# Fitting a nanobody to a bacterial rubrerythrin domain

A surface that mixes carboxylates with exposed hydrophobic side chains poses an awkward problem: a binder must cover the greasy parts without stripping water from charges it cannot compensate. The site here, on a bacterial rubrerythrin diiron-binding domain-containing protein, spread that mixture across helices and a long loop.

The target sequence: MNTAAGRPGGHAMSEAKKQEMIKAIKDAIMVEIKGQQLYHHAATQTTDPQAKAMFEMLARDEDDHVRILMVQYKSLMEDGAINLDDVHPAEVDHGSQGVISDDFKKSIKRGEFEMAIIGIGCDLENKAIAYYKKHAAKTEDPDLKQLFTWLVEWEDGHLAQLMELERIYQDAYWADQGFSPM

The starting nanobody (VHH), 123 residues long: EVQLVESGGGLVQAGGSLRLSCAASGFTFRLSSFGWYRQAPGKQRVVVASITGDGSTSYSNSVKGRFTISRDNAKNTVYLQMNSLKPEDTAVYYCAKLRPGGYIYNLSAVSYWGQGTQVTVSS

Backbone model:
């Protein structure tokens, strides 16, 4: 049933606007792939159980971001529209993943690998936040604006978690340096 | 501005039922995850139930089988149906907007809290 030119859902758009949105989604996917690869790699390499849990959680979330964006890419290609009905995170583990305990804070030791990963991760999260904020402000499509605004909220949470872990590792690093007189 | 307004609390006899409502505004409701939390006097606030944007639900063990969380995207409202109420369910109940991807058992997963509604279950 394709009898009304550009009227399904009330958001029919020009081909130029559609291509602009497709490019924004494709560029967003490329932004997310870097974080996806970083966190998956970090999760397999770290020997710190709490850092491993954090990196695994971040990796799963980046997988969700890529999946969500790929769905929107297909929706734009096939239907000419963003489809918010399919936008949802995977069910979040209700356990201790990503929780930084007081026992962890006391037991943490040298974490040069983890600090490097966290630093790169913070840079990537800031880049993603800036990208999504810019394009949410720019787009005239209300559904794309809502999607990118929602992703900003998600990435803000990631950045906050990474910054908390960074402070913990930094505090442990400097305590170790002050305790090691030679 | 994000607002979460709870209603439906009150006094009920043990074994009775209540339905809590949470009217939400100021953000994209259908993309958001929500939770109900409760705080008994002198205790810390704990999760009761959660619901994702796609409607997937989770419950604490103490309420599983008795409480049902639901959402109505057309009305921007989250509900908690509470059946077979017990005196230990007495608490202030809070509606919470959850960060996407947050861990519901960690209160840092909550981006915004409602003001709360009192539920009192008499023996």
């Amino acid at each position: 049933m394709n009898t009304a030119a550009g009227r399904p859902g009330g958001h029919a758009m020009s081909e130029a606007k559609k291509q602009e949105m497709i490019k924004a989604i494709k560029d967003a996917i490329m932004v997310e792939i870097k974080g996806q690869q970083l966190y998956h790699h970090a999760a397999t390499q770290t020997t710190d159980p709490q850092a491993k849990a954090m990196f695994e959680m971040l990796a799963r979330d980046e997988d969700d971001h890529v999946r969500i964006l790929m769905v929107q890419y297909k929706s734009l290609m096939e239907d000419g529209a963003i489809n918010l009905d399919d936008v949802h995170p995977a069910e979040v583990d209700h356990g201790s993943q990503g929780v930084i305990s007081d026992d962890f804070k006391k037991s943490i030791k040298r974490g040069e690998f983890e600090m490097a990963i966290i630093g790169i991760g913070c840079d990537l999260e800031n880049k993603a936040i800036a990208y999504y904020k810019k394009h949410a402000a720019k787009t005239e499509d209300p559904d794309l604006k809502q999607l990118f605004t929602w992703l900003v909220e998600w990435e803000d949470g990631h950045l906050a978690q990474l910054m908390e872990l960074e402070r913990i590792y930094q505090d442990a690093y400097w305590a170790d340096q002050g305790f090691s007189p030679m | 501005e994000v607002q979460l307004v709870e209603s439906g609390g009150g006094l009920v006899q043990a074994g009775g039922s209540l339905r809590l409502s949470c009217a939400a505004s100021g953000f994209t409701f259908r993309l958001s995850s929500f939770g109900w939390y409760r705080q008994a006097p002198g205790k810390q606030r704990v999760v009761v139930a959660s619901i994702t944007g796609d409607g997937s639900t989770s419950y604490s063990n103490s309420v599983k089988g008795r409480f049902t969380i639901s959402r109505d995207n057309a009305k921007n409202t989250v509900y908690l149906q509470m059946n077979s109420l017990k005196p230990e369910d007495t608490a202030v109940y809070y509606c919470a907007k959850l960060r996407p991807g947050g861990y519901i058992y960690n209160l840092s997963a909550v981006s915004y809290w409602g003001q709360g509604t009192q539920v009192t279950v008499s023996s």

All structures and outcomes below were computed, so they are plausible predictions that no measurement has checked. A script chose the mutations, and each step applied them to the working design, the best nanobody up to that point. Numbering is sequential along each chain and follows no antibody scheme.

## Step 1: Tyr105Ala

Tyr105, in the binder's CDR3, had no stable contact with the target. With Tyr105Ala applied, binding was predicted to stay about flat, and the tyrosine was kept. The alanine only grazed target Gly95 and Ser96, and the ring had probably contributed little in this pose.

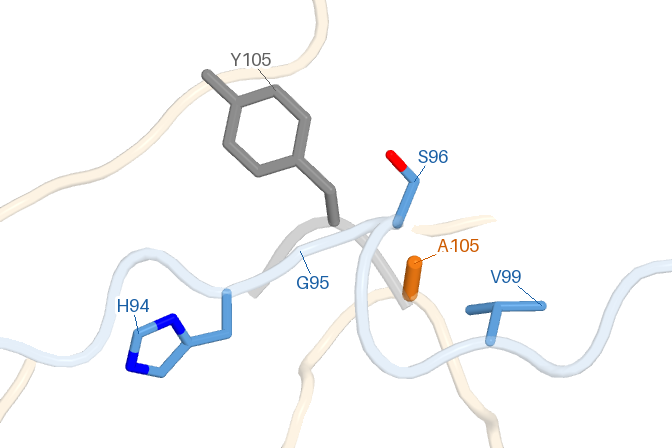
Tyr105Ala near target Gly95 and Ser96, with the old side chain gray, the new one orange and target residues blue. Only one of the repeated predictions is pictured each time, with dashes for its possible hydrogen bonds; only those that persist from model to model count as bonds in the text.

## Step 2: Ser33Phe

Ser33, in CDR1, just brushed target Pro89. In the model, Ser33Phe looked like a step backward and was dropped. The phenylalanine did settle against Pro89, and binder Tyr103 and Tyr105 gained contacts, but the pose shifted. Accommodating the ring may have cost more than the added packing returned.

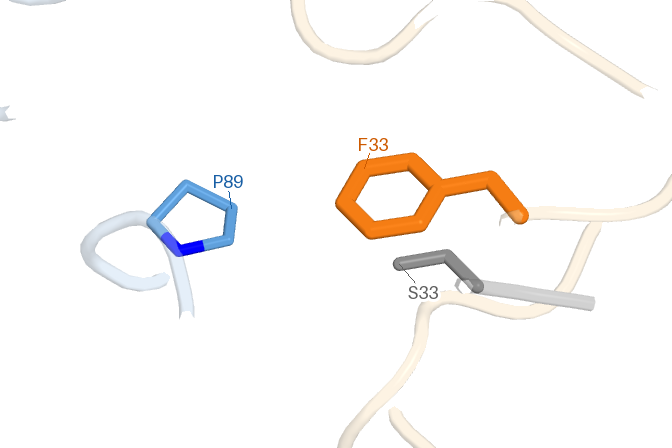
Ser33Phe beside target Pro89.

## Step 3: Asp54Ser + Tyr103Met

Asp54, in CDR2, lay against target His88 and hydrogen-bonded to it, while CDR3's Tyr103 rested on target Val92, Asp93 and Gln97. In predicted binding, the variant was essentially unchanged, and neither mutation was retained. Ser54 touched His88 without the hydrogen bond, and Met103 reached target Met57, Gly98 and Gln161. Losses and gains may have cancelled.

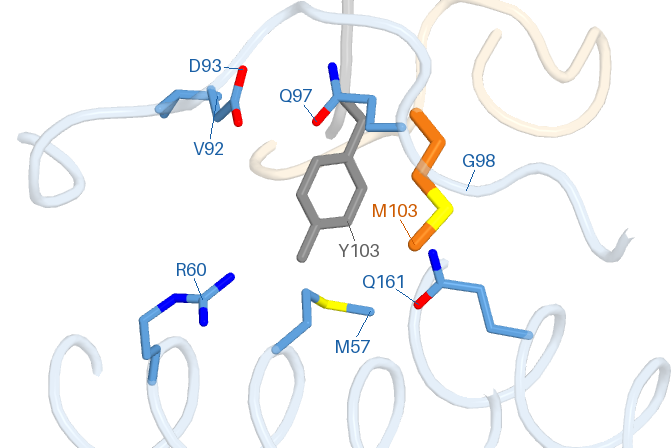
Tyr103Met among target Met57, Val92, Asp93, Gln97, Gly98 and Gln161.

## Step 4: Ile104Thr

Ile104, in CDR3, had no consistent partner on the target. The computed affinity of Ile104Thr was on par with the working design, which stayed as it was. The pose moved, and the threonine packed against target His94 with a hydrogen bond. Such bonds replace ones to water, which may be why this one bought nothing.

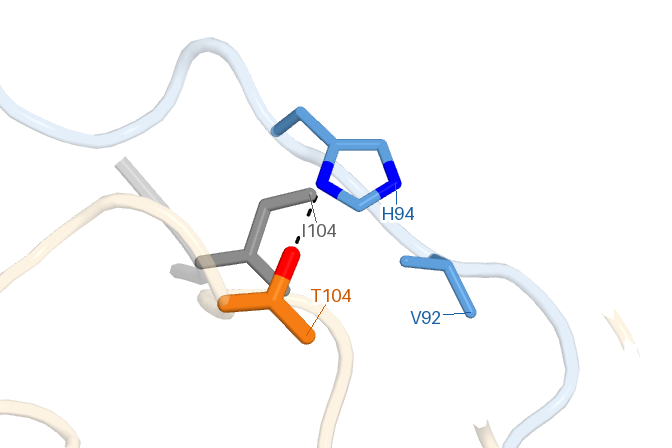
Ile104Thr with target Val92 and His94.

## Step 5: Leu31His

Leu31, in CDR1, nestled among target Leu84, Val87, Gln146 and Trp150, its backbone hydrogen-bonded to the tryptophan. The predicted verdict on Leu31His was a large loss, so leucine stayed. The variant could not be placed reliably, leaving no contacts to read. A polar imidazole probably suited this largely hydrophobic patch poorly.

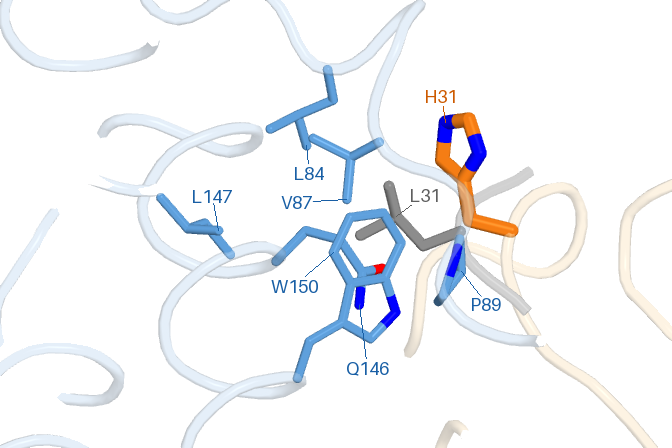
Leu31His with target Leu84, Val87, Gln146 and Trp150.

## Step 6: Ser33Lys

Binder Ser33 still made only glancing contact with target Pro89. With Ser33Lys applied, binding was expected to go up, and the lysine entered the working design. It formed a salt bridge with target Glu91. The pose shifted, bringing binder Thr52 against Glu91 and parting binder Leu31 from target Gln146. Since phenylalanine had done worse here, the benefit probably came from a flexible cation reaching a carboxylate, and not from size alone.

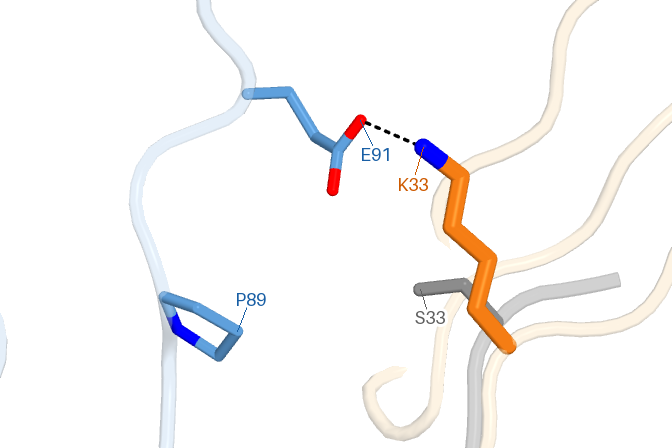
Ser33Lys with target Pro89 and Glu91.

## Step 7: Leu31Met + Lys97Arg

Binder Leu31 now sat against target Leu84, Val87 and Trp150, and CDR3's Lys97 formed a salt bridge with target Glu153. Frankly, the modelled double mutant looked like a long step backward, and it was discarded. Arginine preserved the salt bridge, and methionine kept the same neighbours but lost the backbone hydrogen bond to Trp150. Binder Tyr103 also stopped packing against target Asp93. Poorer seating at position 31 was a plausible cause, though the arginine could not be excluded.

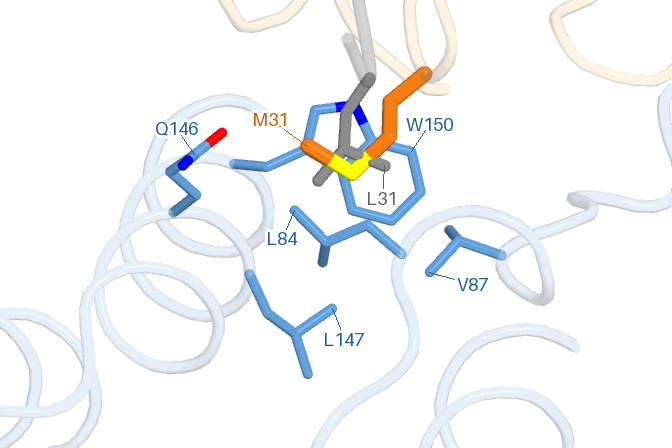
Leu31Met with target Leu84, Val87 and Trp150.

## Step 8: Gly53Asn + Tyr103Asn

Gly53, in CDR2, made no lasting contact. Binder Tyr103 by now lay along target Asp93, His94 and Gly95, hydrogen-bonding to the aspartate. Binding-wise, the variant was predicted to be improved, and both mutations were carried forward.

Asn53 hydrogen-bonded to the backbone of target Val87 and leaned on Pro89, while Asn103 bonded to the backbone of target Gly95 and Gln97. Elsewhere, binder Thr28 gained a hydrogen bond to target Gln146, and binder Lys33 and Tyr105 packed against target Glu91 and Gly95, respectively. Short amides pair well with exposed peptide groups, which likely helped, but the credit could not be divided between them.

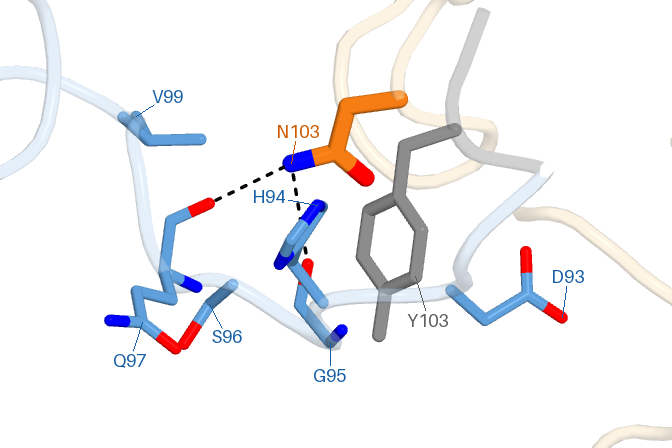
Tyr103Asn along target Asp93, His94, Gly95 and Gln97.

## Step 9: Leu31Ile + Asn103Ser

Binder Leu31 occupied its hydrophobic patch, and binder Asn103 held the target backbone at Gly95 and Gln97. In silico, affinity declined steeply relative to the working design, and the pair was rejected. Isoleucine reproduced leucine's contacts, including the backbone hydrogen bond, whereas serine lost the asparagine's bonds and simply touched target His94. Those lost bonds offered the visible explanation, but isoleucine's β-branched shape might also have carried a cost.

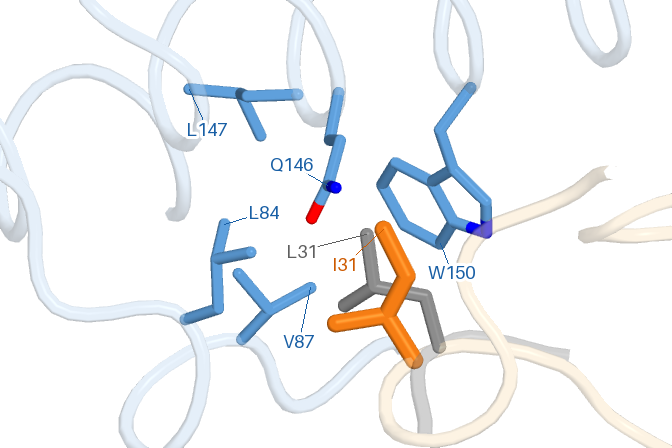
Leu31Ile with target Leu84, Val87 and Trp150.

## Step 10: Pro100Glu + Gly101Arg

In CDR3, Pro100 pressed against target Trp150, Glu153 and Trp154, with a backbone hydrogen bond to the last. The backbone of binder Gly101 bonded to target Glu91. The computed verdict was a heavy loss, and neither mutation was kept. No trustworthy pose emerged. Glutamate may have spoiled the aromatic packing and repelled Glu153, or arginine may not have fitted where glycine had.

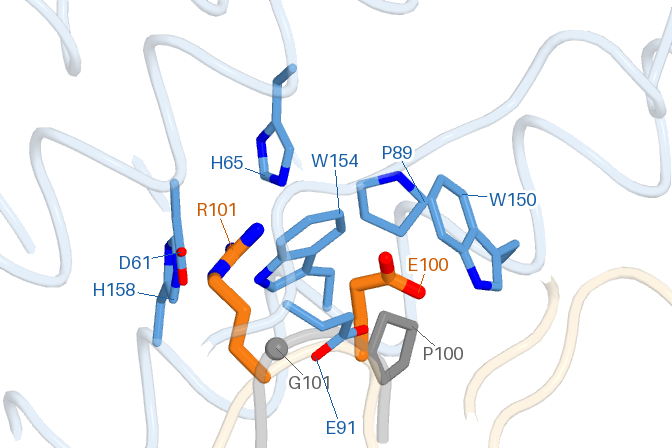
Pro100Glu + Gly101Arg laid onto the earlier design's pose, near target Glu91, Trp150 and Trp154.

## Step 11: Arg30His + Gly101Phe

Arg30, in CDR1, lay on target Leu84 and formed a salt bridge with Asp85, while binder Gly101 had its backbone bond to target Glu91. With both mutations applied, binding was predicted to fall sharply, so the working design stood. Again the pose was uncertain. A shorter, mostly neutral histidine would probably forfeit the salt bridge, and phenylalanine could crowd the CDR3 loop.

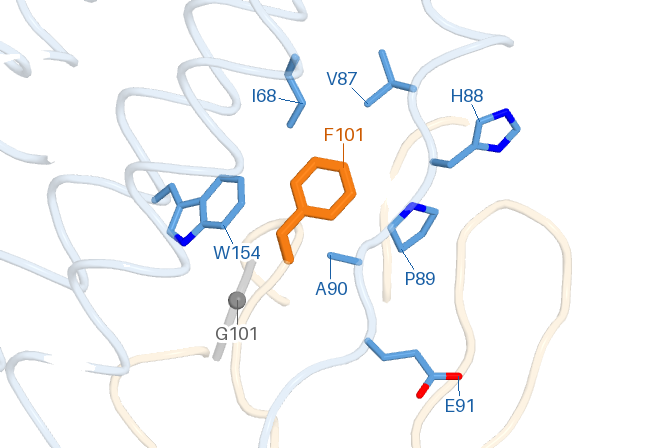
Gly101Phe with target Ile68, Pro89, Glu91 and Trp154.

## Step 12: Leu98Ile + Ser111Thr

Neither Leu98 nor Ser111, both in CDR3, touched the target consistently. The modelled mutant looked like an improvement, and both changes joined the working design. The new residues made no stable contact either. However, binder Leu31 regained target Gln146 and binder Arg99 met target Gly157, while binder Pro100 lost its hydrogen bond to target Trp154. These contacts did not clearly explain the gain, though a subtle reshaping of the loop was possible.

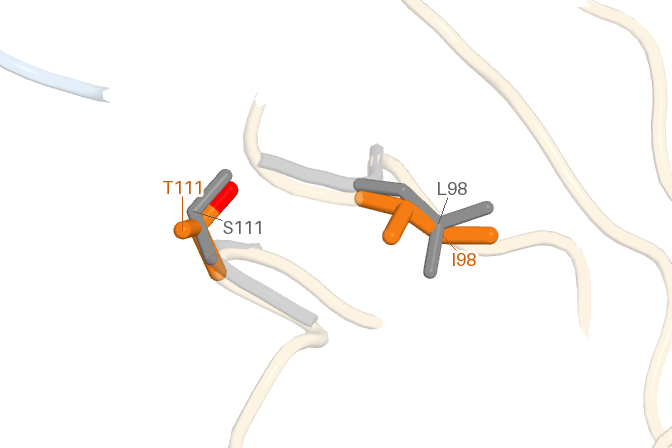
Leu98Ile + Ser111Thr, with no target residue near enough to draw.

## Step 13: Arg99Lys

Arg99, in CDR3, rested against target Gly157. As for binding, Arg99Lys was predicted to be impaired, and arginine remained. The lysine exchanged that contact for a salt bridge with target Asp156. The flat guanidinium may have covered the helix at its glycine better, and an exposed ion pair is often worth little.

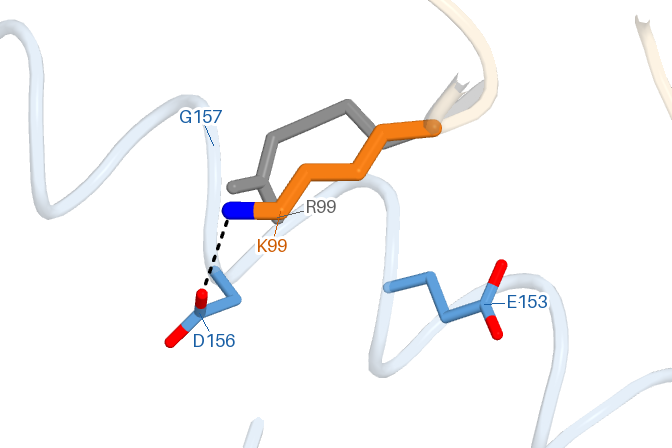
Arg99Lys with target Glu153, Asp156 and Gly157.

## Step 14: Ile104Val

Binder Ile104 still lacked a regular partner. The calculated affinity of Ile104Val was about level with the working design, so isoleucine stayed. Valine found no partner either. Together with the threonine result, this suggested a tolerant position.

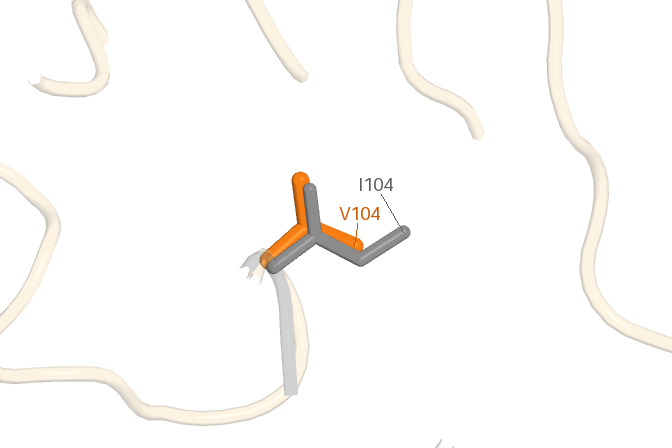
Ile104Val, with no target residue close enough to be shown.

## Step 15: Ser58Tyr + Gly101Tyr

Ser58, in CDR2, hydrogen-bonded to target Asp93, and the backbone of binder Gly101 to target Glu91. The model's verdict was a severe loss, and the pair was set aside. There was no dependable pose to interpret. Every bulky replacement of Gly101 had accompanied such a collapse, suggesting a need for glycine's small size or backbone freedom, although each came with a second mutation.

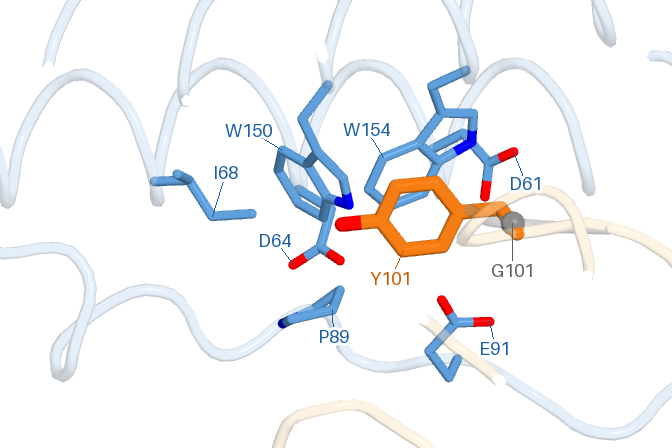
Gly101Tyr laid onto the earlier design's pose, near target Pro89, Glu91, Trp150 and Trp154.

## Ser33Lys + Gly53Asn + Leu98Ile + Tyr103Asn + Ser111Thr

The best design overall carried these five mutations: EVQLVESGGGLVQAGGSLRLSCAASGFTFRLSKFGWYRQAPGKQRVVVASITNDGSTSYSNSVKGRFTISRDNAKNTVYLQMNSLKPEDTAVYYCAKIRPGGNIYNLSAVTYWGQGTQVTVSS

It was predicted to bind far better than the starting nanobody, and its interface was modelled with confidence.

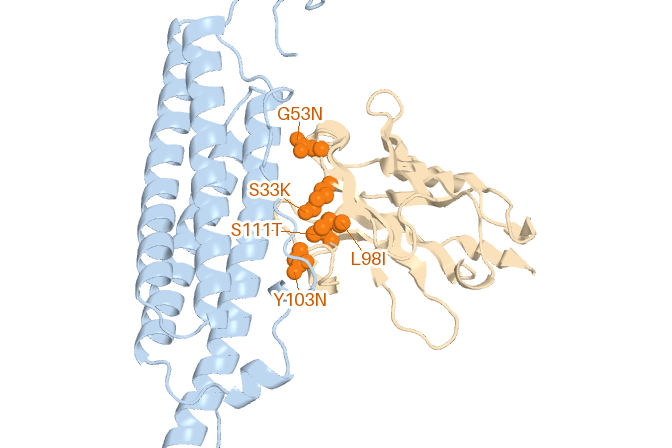
The whole final complex, with the target pale blue, the binder pale orange and side chains that differ from the start as orange spheres.

## What this target wants from a binder

The predictions favored a hydrophobic centre, with binder Leu31 against target Leu84, Val87 and Trp150, and binder Pro100 against target Trp150 and Trp154. Around it, they favored cations at binder positions 30, 33 and 97, paired with target Asp85, Glu91 and Glu153, respectively.

Asparagines at binder positions 53 and 103, introduced together, engaged the target's backbone. Small polar side chains at binder positions 28, 54 and 58 bonded to target Gln146, His88 and Asp93. Within CDR3, the model preferred arginine to lysine at 99, retained glycine at 101, and favored Ile98 with Thr111, while positions 104 and 105 tolerated the substitutions tried.

The predictions argued against histidine at binder position 31 and phenylalanine at 33. Less certainly, because the mutations came in pairs, they also argued against other replacements of Leu31, serine at 103, an acid at 100 and anything bulky at 101.